The target, 6-carboxy-5,6,7,8-tetrahydropterin synthase from Bacteroidota: MASRIKISLKNEMTAYFAFFQITVLTSLSMLSVTKIFRFEMAHALNGYQGPCRFIHGHSYELHVSICPVHTSHEYIPAPGILYDFKELKKLVQETVISRLDHHLVLSAEYMEKEKPQQTEENLFIMDAEPSAENLLLWIRHNLLIILPASIKLHALRLYETKDSYAEWRSE

The starting binder, a nanobody: EVQLVESGGGLVQTGDSLRLSCAASGSITSFYIMAWFRQAPGKQRELVARVTSDGITDYADFAKVRFTISRDTAKQTVYLQMSSLRPEDTAVYYCAVLSPPSAYWGQGTQVTVSS

Predicted structure:
């Protein structure tokens, strides 16, 4: 009994060491950098039971995280940056923020059912309900295409309030 | 509204070539990006290559030597020529088009490379 227990404990410790080393190595490969964006947007949710079915606004905070395409344990060569934050800012502003900031965002279904009177200059019609979740997915779909091949979209967070957010992660 | 139809996927052997096509229907803006992505089982979707409306291309490192993105602007069609295929190229390949302010994604075409 005692020798079986020692053999069992040794085998479990060996498995823990292997698991820990694999986990540490994968964690060391997960360098990412994040740029934060803020915008003001109004929306309404078709089919929601409660106040969100009416047009209302939020101050949104979007976190865009990028990471290297290839795992590396080496320092980043000069100038030592993964990607220029000014370039990332430009890409996200032009493709995402410019369509959401100071806009009313409504679904095509909402427009069909409610037929609201609205000026076209600040209206964005989505193919889905503009919940935090669906806005985040829309943001992801656009950013995946616009980001250069040298970097990868790692994570997105969209805060609808200071205390609540939707999140997508690549893993 | 834009719809994307991918074609050209299939089962091939290591070393073979394959050409993927994606036709976009509907109106596309003067500035656009057309791209190919792939997703292997258990992995995240990754960029293969993209081309802008100005003809500027950008490739993932694994694709730079063996894959070529091209387009036929008259037919609103993007192509991915894949050569020297390997088992690790096995994935669902997705066509994507950014026609601001909207992004469109195809349903994907399976490419399987046997050894």
């Amino acid at each position: 009994m005692a020798s079986r227990i020692k053999i069992s404990l040794k085998n479990e410790m060996t498995a823990y060491f292997a698991f820990f080393q694999i986990t540490v190595l994968t964690s060391l490969s997960m360098l990412s950098v994040t740029k934060i964006f803020r915008f003001e947007m109004a929306h309404a949710l078709n089919g929601y039971q409660g106040p969100c079915r009416f047009i209302h606004g939020h101050s949104y905070e979007l976190h865009v995280s990028i990471c290297p395409v290839h795992t590396s344990h080496e320092y980043i060569p000069a100038p030592g940056i993964l990607y220029d934050f000014k370039e990332l800012k430009k890409l996200v502003q032009e493709t995402v923020i410019s369509r959401l900031d100071h806009h009313l965002v409504l679904s095509a279904e909402y427009m069909e059912k409610e037929k609201p009177q609205q000026t076209e200059e600040n209206l964005f019609i989505m193919d889905a309900e503009p919940s935090a979740e669906n806005l985040l997915l829309w943001i992801r779909h656009n950013l995946l295409i616009i980001l250069p091949a040298s970097i990868k979209l790692h994570a997105l967070r969209l805060y609808e309030t200071k205390d609540s957010y939707a999140e997508w992660r690549s893993e | 509204e834009v719809q994307l139809v991918e074609s050209g996927g299939g089962l091939v052997q290591t070393g073979d070539s394959l050409r993927l096509s994606c036709a976009a229907s509907g109106s596309i803006t003067s500035f656009y990006i057309m791209a190919w992505f792939r997703q292997a089982p258990g992995k995240q979707r990754e960029l293969v290559a993209r081309v802008t409306s100005d003809g500027i291309t950008d490739y993932a490192d694994f694709a730079k030597v063996r894959f070529t993105i091209s387009r036929d602007t008259a037919k609103q069609t993007v192509y991915l020529q894949m050569s020297s295929l390997r088992p690790e190229d096995t994935a669902v390949y997705y066509c994507a088009v950014l026609s601001p302010p909207s992004a469109y994604w195809g349903q994907g075409t399976q490419v399987t490379v046997s050894s």

The site centers on a target helix running through His141, Asn142, Leu144, Ile145 and Ile146, and the loop from Leu147 to Ala149 that follows it. The target's Arg99 sits on another helix. The nanobody meets this surface with its three CDR loops and part of its framework.

Numbering is sequential along each chain, not by an antibody scheme. Every structure and binding change here is computed, not measured. Each design is built on the best so far, the baseline, and compared with it.

## Tyrosine at 58

Asp58Tyr: keep or toss, binding-wise?

Prediction: Toss; binding worsens sharply. In CDR2, Asp58 rests against the target's Ala149 and hydrogen bonds to its backbone. With tyrosine, no reliable pose emerges, perhaps because a long aromatic side chain cannot make that short-range bond.

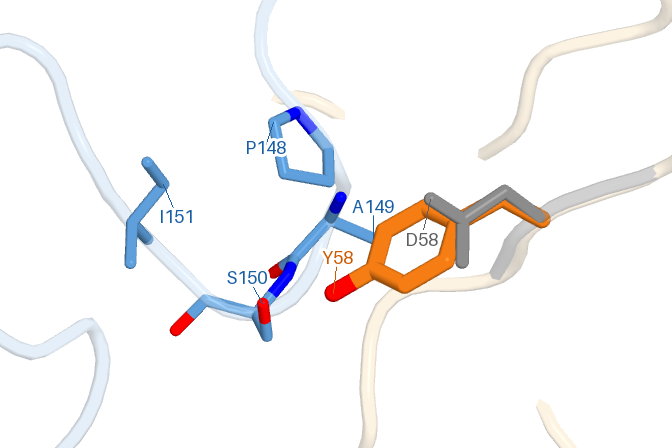
Asp58Tyr on the baseline pose near Pro148 and Ala149, with the old side chain gray, the new one orange and target residues blue. Dashes in these pictures mark polar contacts in a single prediction; the text follows the consensus of the predictions, so the two can differ.

## Two substitutions in CDR3

Would Pro100Ser with Ser102Gly hurt the binder's grip on the target?

Prediction: No, it would improve it greatly. Pro100 has no consistent contact, whereas Ser100 makes a backbone hydrogen bond to the target's Arg99. Position 102 only grazes the target, before and after.

The binder's Arg50 adds bonds to the Ile145 and Leu147 backbone and its Leu98 reaches Asn142, while its Pro101 and Trp105 lose packing against Arg99 and His141, respectively. A more flexible loop may settle better, though neither substitution can take the credit alone. This becomes the baseline.

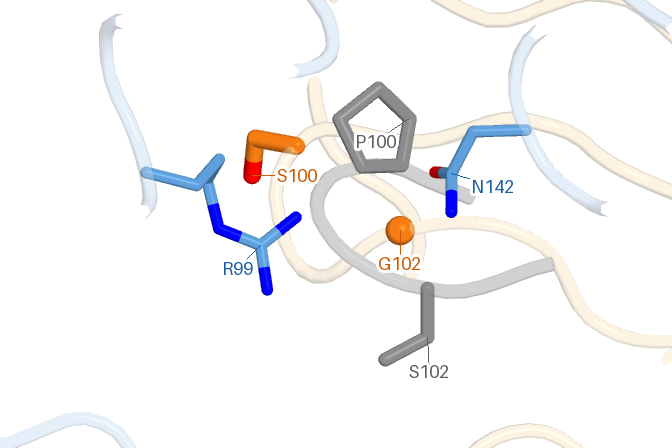
Pro100Ser and Ser102Gly near the target's Arg99 and Asn142.

## Tryptophan at 50, threonine at 98

Is binding preserved with Arg50Trp and Leu98Thr?

Prediction: No, it's greatly reduced, and the pose is uncertain. Arg50, in CDR2, bonds to the backbone of the target's Ile145, Ile146 and Leu147. Leu98, in CDR3, lies against Asn142 and both isoleucines. Tryptophan has fewer hydrogen bond donors and threonine less nonpolar surface, so either could be responsible.

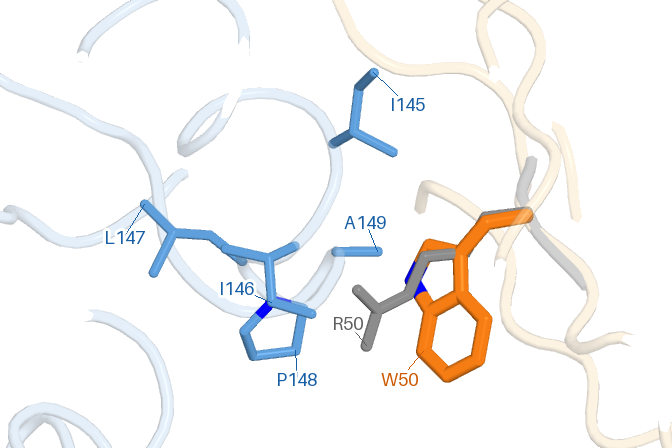
Arg50Trp on the baseline pose, beside target residues Ile145 through Ala149.

## Leucine at 50

Arg50Leu: keep or toss?

Prediction: Toss; binding falls steeply, with no dependable pose. The baseline arginine reaches backbone carbonyls where the target helix ends, and leans on Pro148. Leucine's side chain cannot hydrogen bond, which suggests that nonpolar contact alone is not enough here.

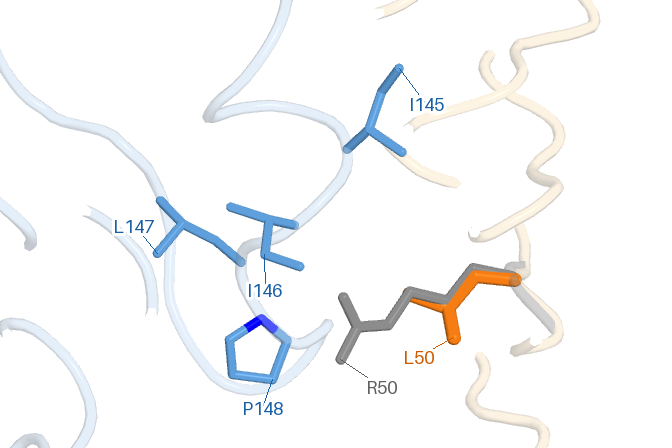
Arg50Leu on the baseline pose, beside target residues Ile145 through Pro148.

## Lysine at 50, phenylalanine at 96

Would Arg50Lys with Ala96Phe weaken the grip?

Prediction: Yes, severely, and the binder finds no clear placement. Lysine keeps the charge but lacks arginine's broad fan of donors. Phenylalanine may also crowd the spot where Ala96, in CDR3, meets the target's Ile145. The two effects cannot be separated.

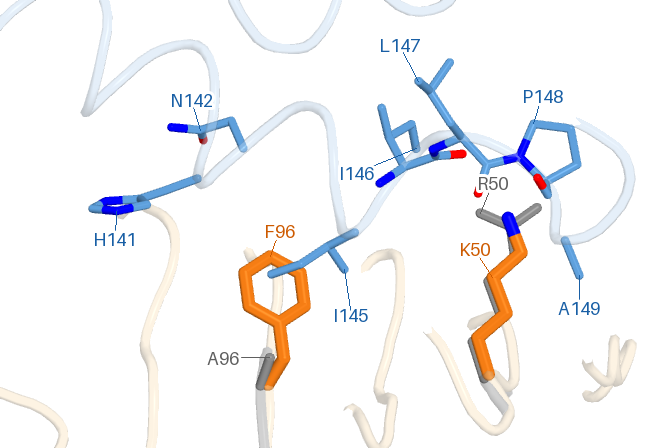
Arg50Lys and Ala96Phe on the baseline pose, near the target's His141, Ile145 and Ile146.

## Proline at 99

Does binding survive the binder substitution Ser99Pro?

Prediction: No, it's much reduced. Serine and proline both just brush the target's Arg99, but the pose shifts. The binder's Arg50 loses its Leu147 bond and Pro148 contact, and its Gln44 leaves Ser170. Proline's constrained backbone may reshape CDR3 and tilt the whole binder.

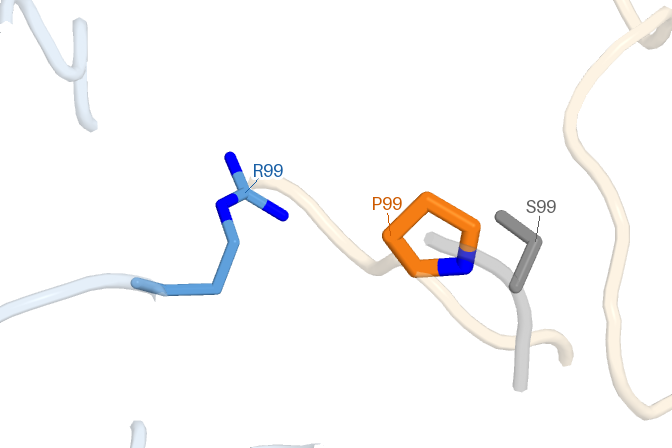
The binder's Ser99Pro beside the target's Arg99.

## Proline at 58

Is Asp58Pro one to keep or toss?

Prediction: Toss; binding is far weaker and the pose unresolved. Proline's side chain cannot replace aspartate's bond to the target's Ala149 backbone, and it may distort CDR2 as well.

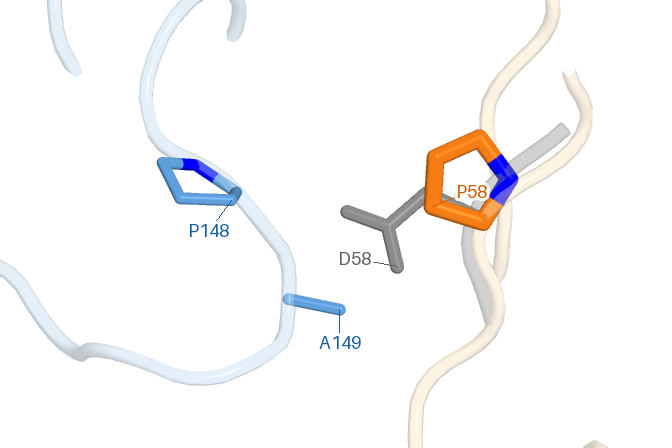
Asp58Pro on the baseline pose, near the target's Pro148 and Ala149.

## Glutamate at 103

Would Ala103Glu hurt the binder's hold?

Prediction: Yes, badly, leaving no trustworthy pose. Ala103, in CDR3, nestles against the target's His141 and Asn142, and makes a backbone hydrogen bond with the latter. So close an approach probably leaves little room for a long, charged side chain.

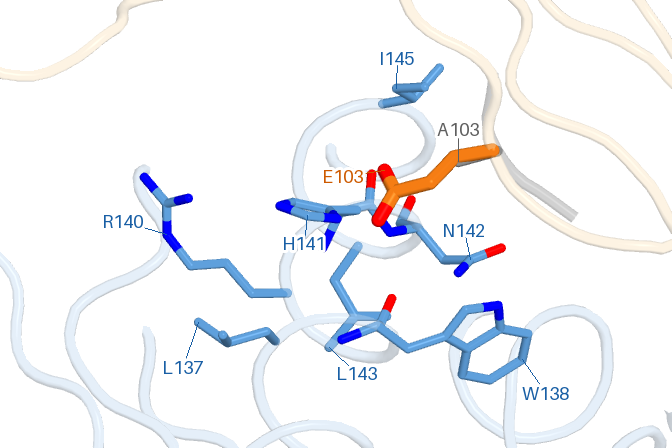
Ala103Glu on the baseline pose, near the target's Trp138, His141 and Asn142.

## Glutamine at 103

Is binding preserved in the Ala103Gln variant?

Prediction: No, it drops sharply, and the placement is again uncertain. Glutamine is about glutamate's size but neutral, so charge alone seems an unlikely explanation. Alanine's snug fit against the target helix is the likelier loss.

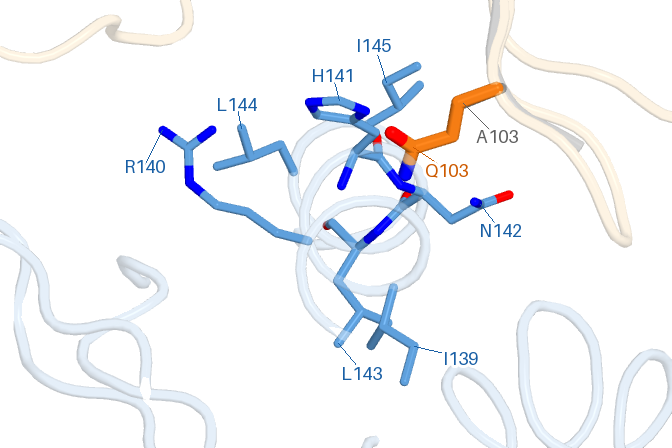
Ala103Gln on the baseline pose, near the target's His141 and Asn142.

## Tyrosine at 50, aspartate at 103

Arg50Tyr with Ala103Asp: keep or toss?

Prediction: Toss; binding worsens greatly, without a settled pose. A tyrosine hydroxyl is unlikely to reproduce arginine's backbone bonds, and aspartate adds bulk and charge beside the target's Asn142. Either might be enough.

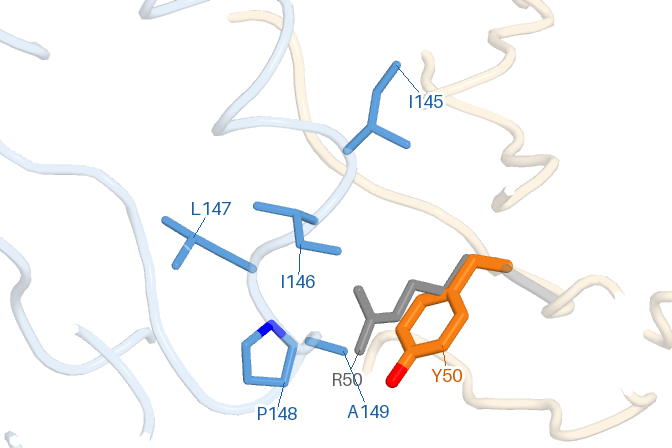
Arg50Tyr on the baseline pose, beside target residues Ile145 through Ala149.

## Proline at 100

Would Ser100Pro loosen the grip?

Prediction: Yes, it would weaken binding. Restoring the original proline removes this position's backbone bond to the target's Arg99. The binder's Pro101 regains its packing there, but Leu98 loses contact with the target's Asn142 and Ala103 loses its bond to it. With Gly102 unchanged, this shows that Ser100 makes its own contribution to the predicted gain.

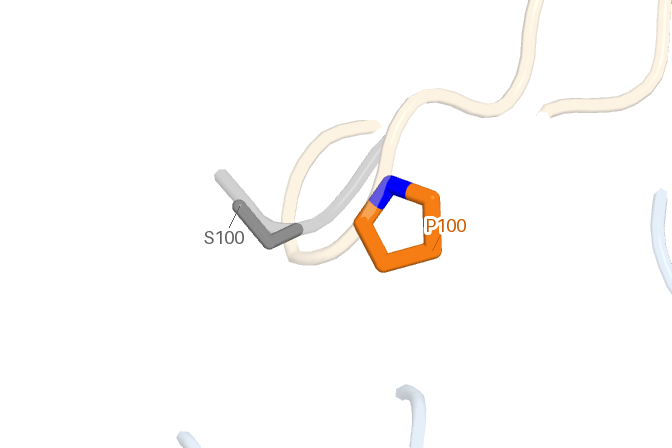
Ser100Pro, with no target residue close enough to draw.

## Glutamine at 50, tyrosine at 98

Does binding hold up with Arg50Gln and Leu98Tyr?

Prediction: No, it's far lower, and no convincing pose appears. Glutamine is shorter than arginine and has fewer donors, while tyrosine may be too large for leucine's place on the target's Ile145 and Ile146. The cause could lie with either.

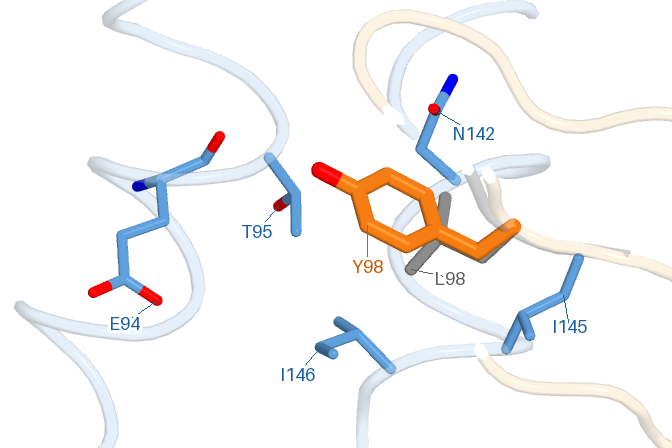
Leu98Tyr on the baseline pose, near the target's Thr95, Asn142, Ile145 and Ile146.

## Leucine at 58, isoleucine at 96

Keep or toss Asp58Leu with Ala96Ile?

Prediction: Toss; binding declines steeply and the pose is in doubt. Leucine resembles aspartate in shape but cannot make its bond to the target's Ala149. Isoleucine adds branched bulk beside Ile145, which may also contribute.

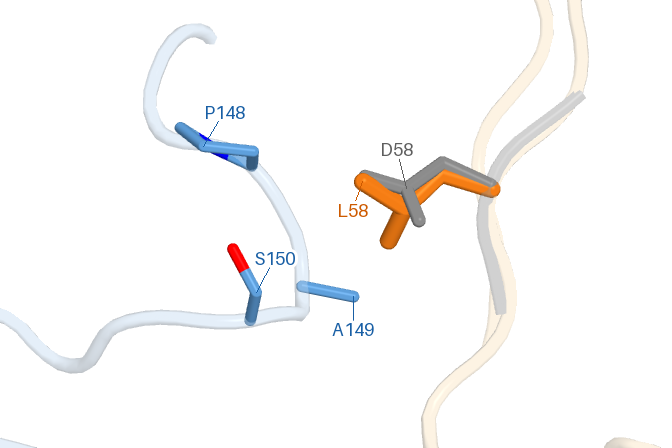
Asp58Leu on the baseline pose, near the target's Pro148, Ala149 and Ser150.

## Threonine at 102

Would Gly102Thr hurt the binder's grip?

Prediction: Yes, it would weaken it. Glycine lightly touches the target's Arg99 and Asn142, and threonine only Asn142. That small difference explains little, though the loop may favor a backbone shape that glycine adopts more easily.

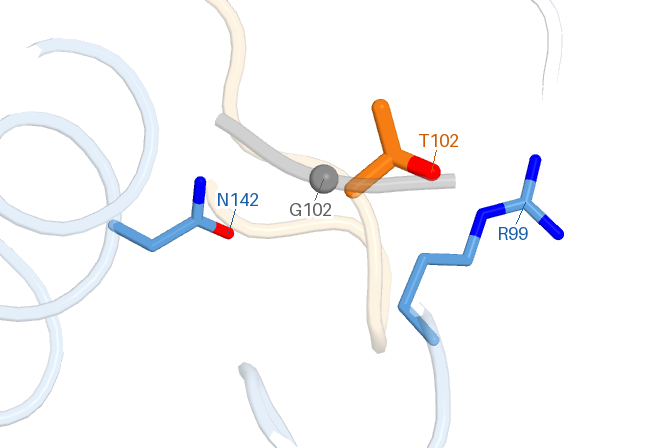
Gly102Thr near the target's Arg99 and Asn142.

## Glutamate at 32

Is binding preserved in the Tyr32Glu variant?

Prediction: Preserved and improved. Neither residue at this CDR1 position makes a lasting target contact. Elsewhere, the binder's Trp105 gains a bond to the His141 backbone, while its Arg50 loses the Leu147 bond and its Leu98 loses touch with Asn142. These contacts don't clearly explain the gain, which may be indirect. Glu32 joins the baseline.

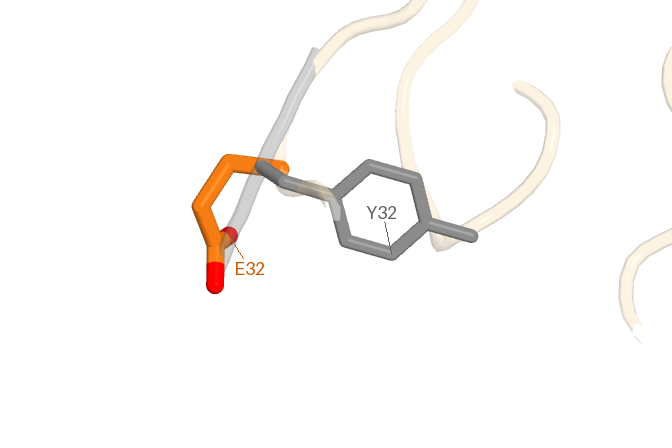
Tyr32Glu, with no target residue near enough to show.

## Serine at 102, asparagine at 103

Gly102Ser with Ala103Asn: keep or toss?

Prediction: Toss; binding suffers heavily, with no reliable pose. Both substitutions enlarge small residues near the target's Asn142. Serine at 102 is compatible with a pose in the starting design, so suspicion falls more on asparagine, though it is not tested alone.

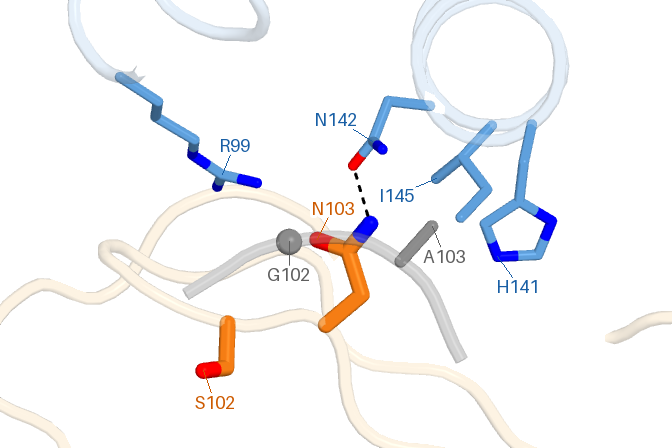
Gly102Ser and Ala103Asn near the target's Arg99, His141 and Asn142.

## Glycine at 58

Would Asp58Gly weaken the hold on the target?

Prediction: Yes, by a lot, and the placement becomes unclear. Glycine adds no bulk, so crowding cannot explain every result at this position. The shared cause is probably the loss of aspartate's bond to the target's Ala149.

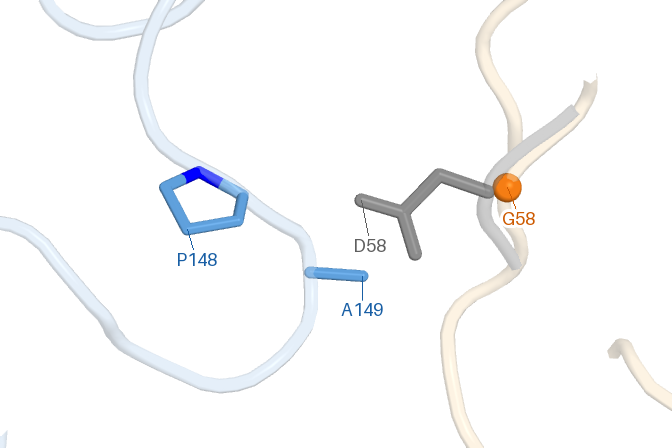
Asp58Gly on the baseline pose, near the target's Pro148 and Ala149.

## Asparagine at 59, aspartate at 103

Is binding retained with Tyr59Asn and Ala103Asp?

Prediction: No, it's greatly reduced, and the pose is undetermined. Tyr59, in CDR2, only skims the target's Ala149, while Ala103 sits tight against His141 and Asn142. Aspartate is the likelier cause, although Tyr59 could be supporting the binder's own structure.

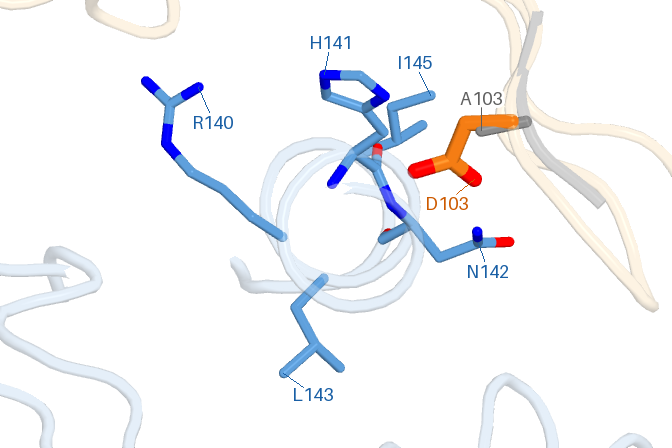
Ala103Asp on the baseline pose, near the target's His141 and Asn142.

## What this target wants

The best design carries Tyr32Glu, Pro100Ser and Ser102Gly. It is predicted to bind far better than the start, with a confidently modelled interface.

Its sequence: EVQLVESGGGLVQTGDSLRLSCAASGSITSFEIMAWFRQAPGKQRELVARVTSDGITDYADFAKVRFTISRDTAKQTVYLQMSSLRPEDTAVYYCAVLSSPGAYWGQGTQVTVSS

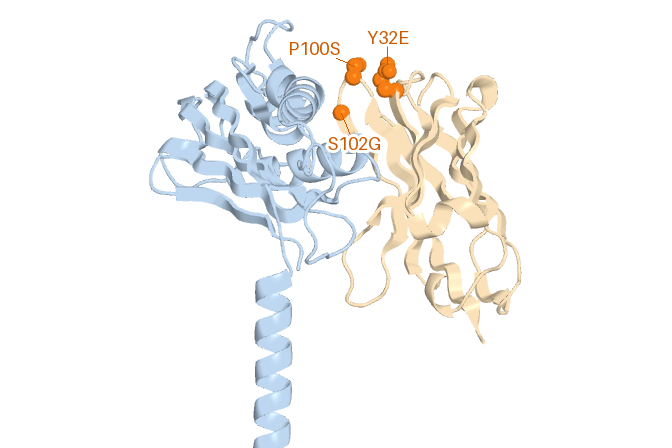
The final complex, with the target pale blue, the binder pale orange and the substituted side chains as orange spheres.

The predictions favor a binder that pairs nonpolar packing with hydrogen bonds to the target's backbone. The binder's Ile33, Phe37, Ala96, Leu98 and Trp105 cover the patch formed by Leu144, Ile145 and Ile146, although none is varied alone. In CDR2, the models favor Arg50 donating to the end of the helix and Asp58 accepting from Ala149. Every design that replaces either loses its dependable pose.

In CDR3, the predictions favor small residues: Ser100 near the target's Arg99, glycine at 102, and Ala103 tucked against His141 and Asn142. Glutamate is preferred to tyrosine at 32, for reasons that remain unclear. The changes they argue against are proline at 99 or 100, larger side chains at 102 or 103, and trading the polar anchors at 50 and 58 for hydrophobic bulk.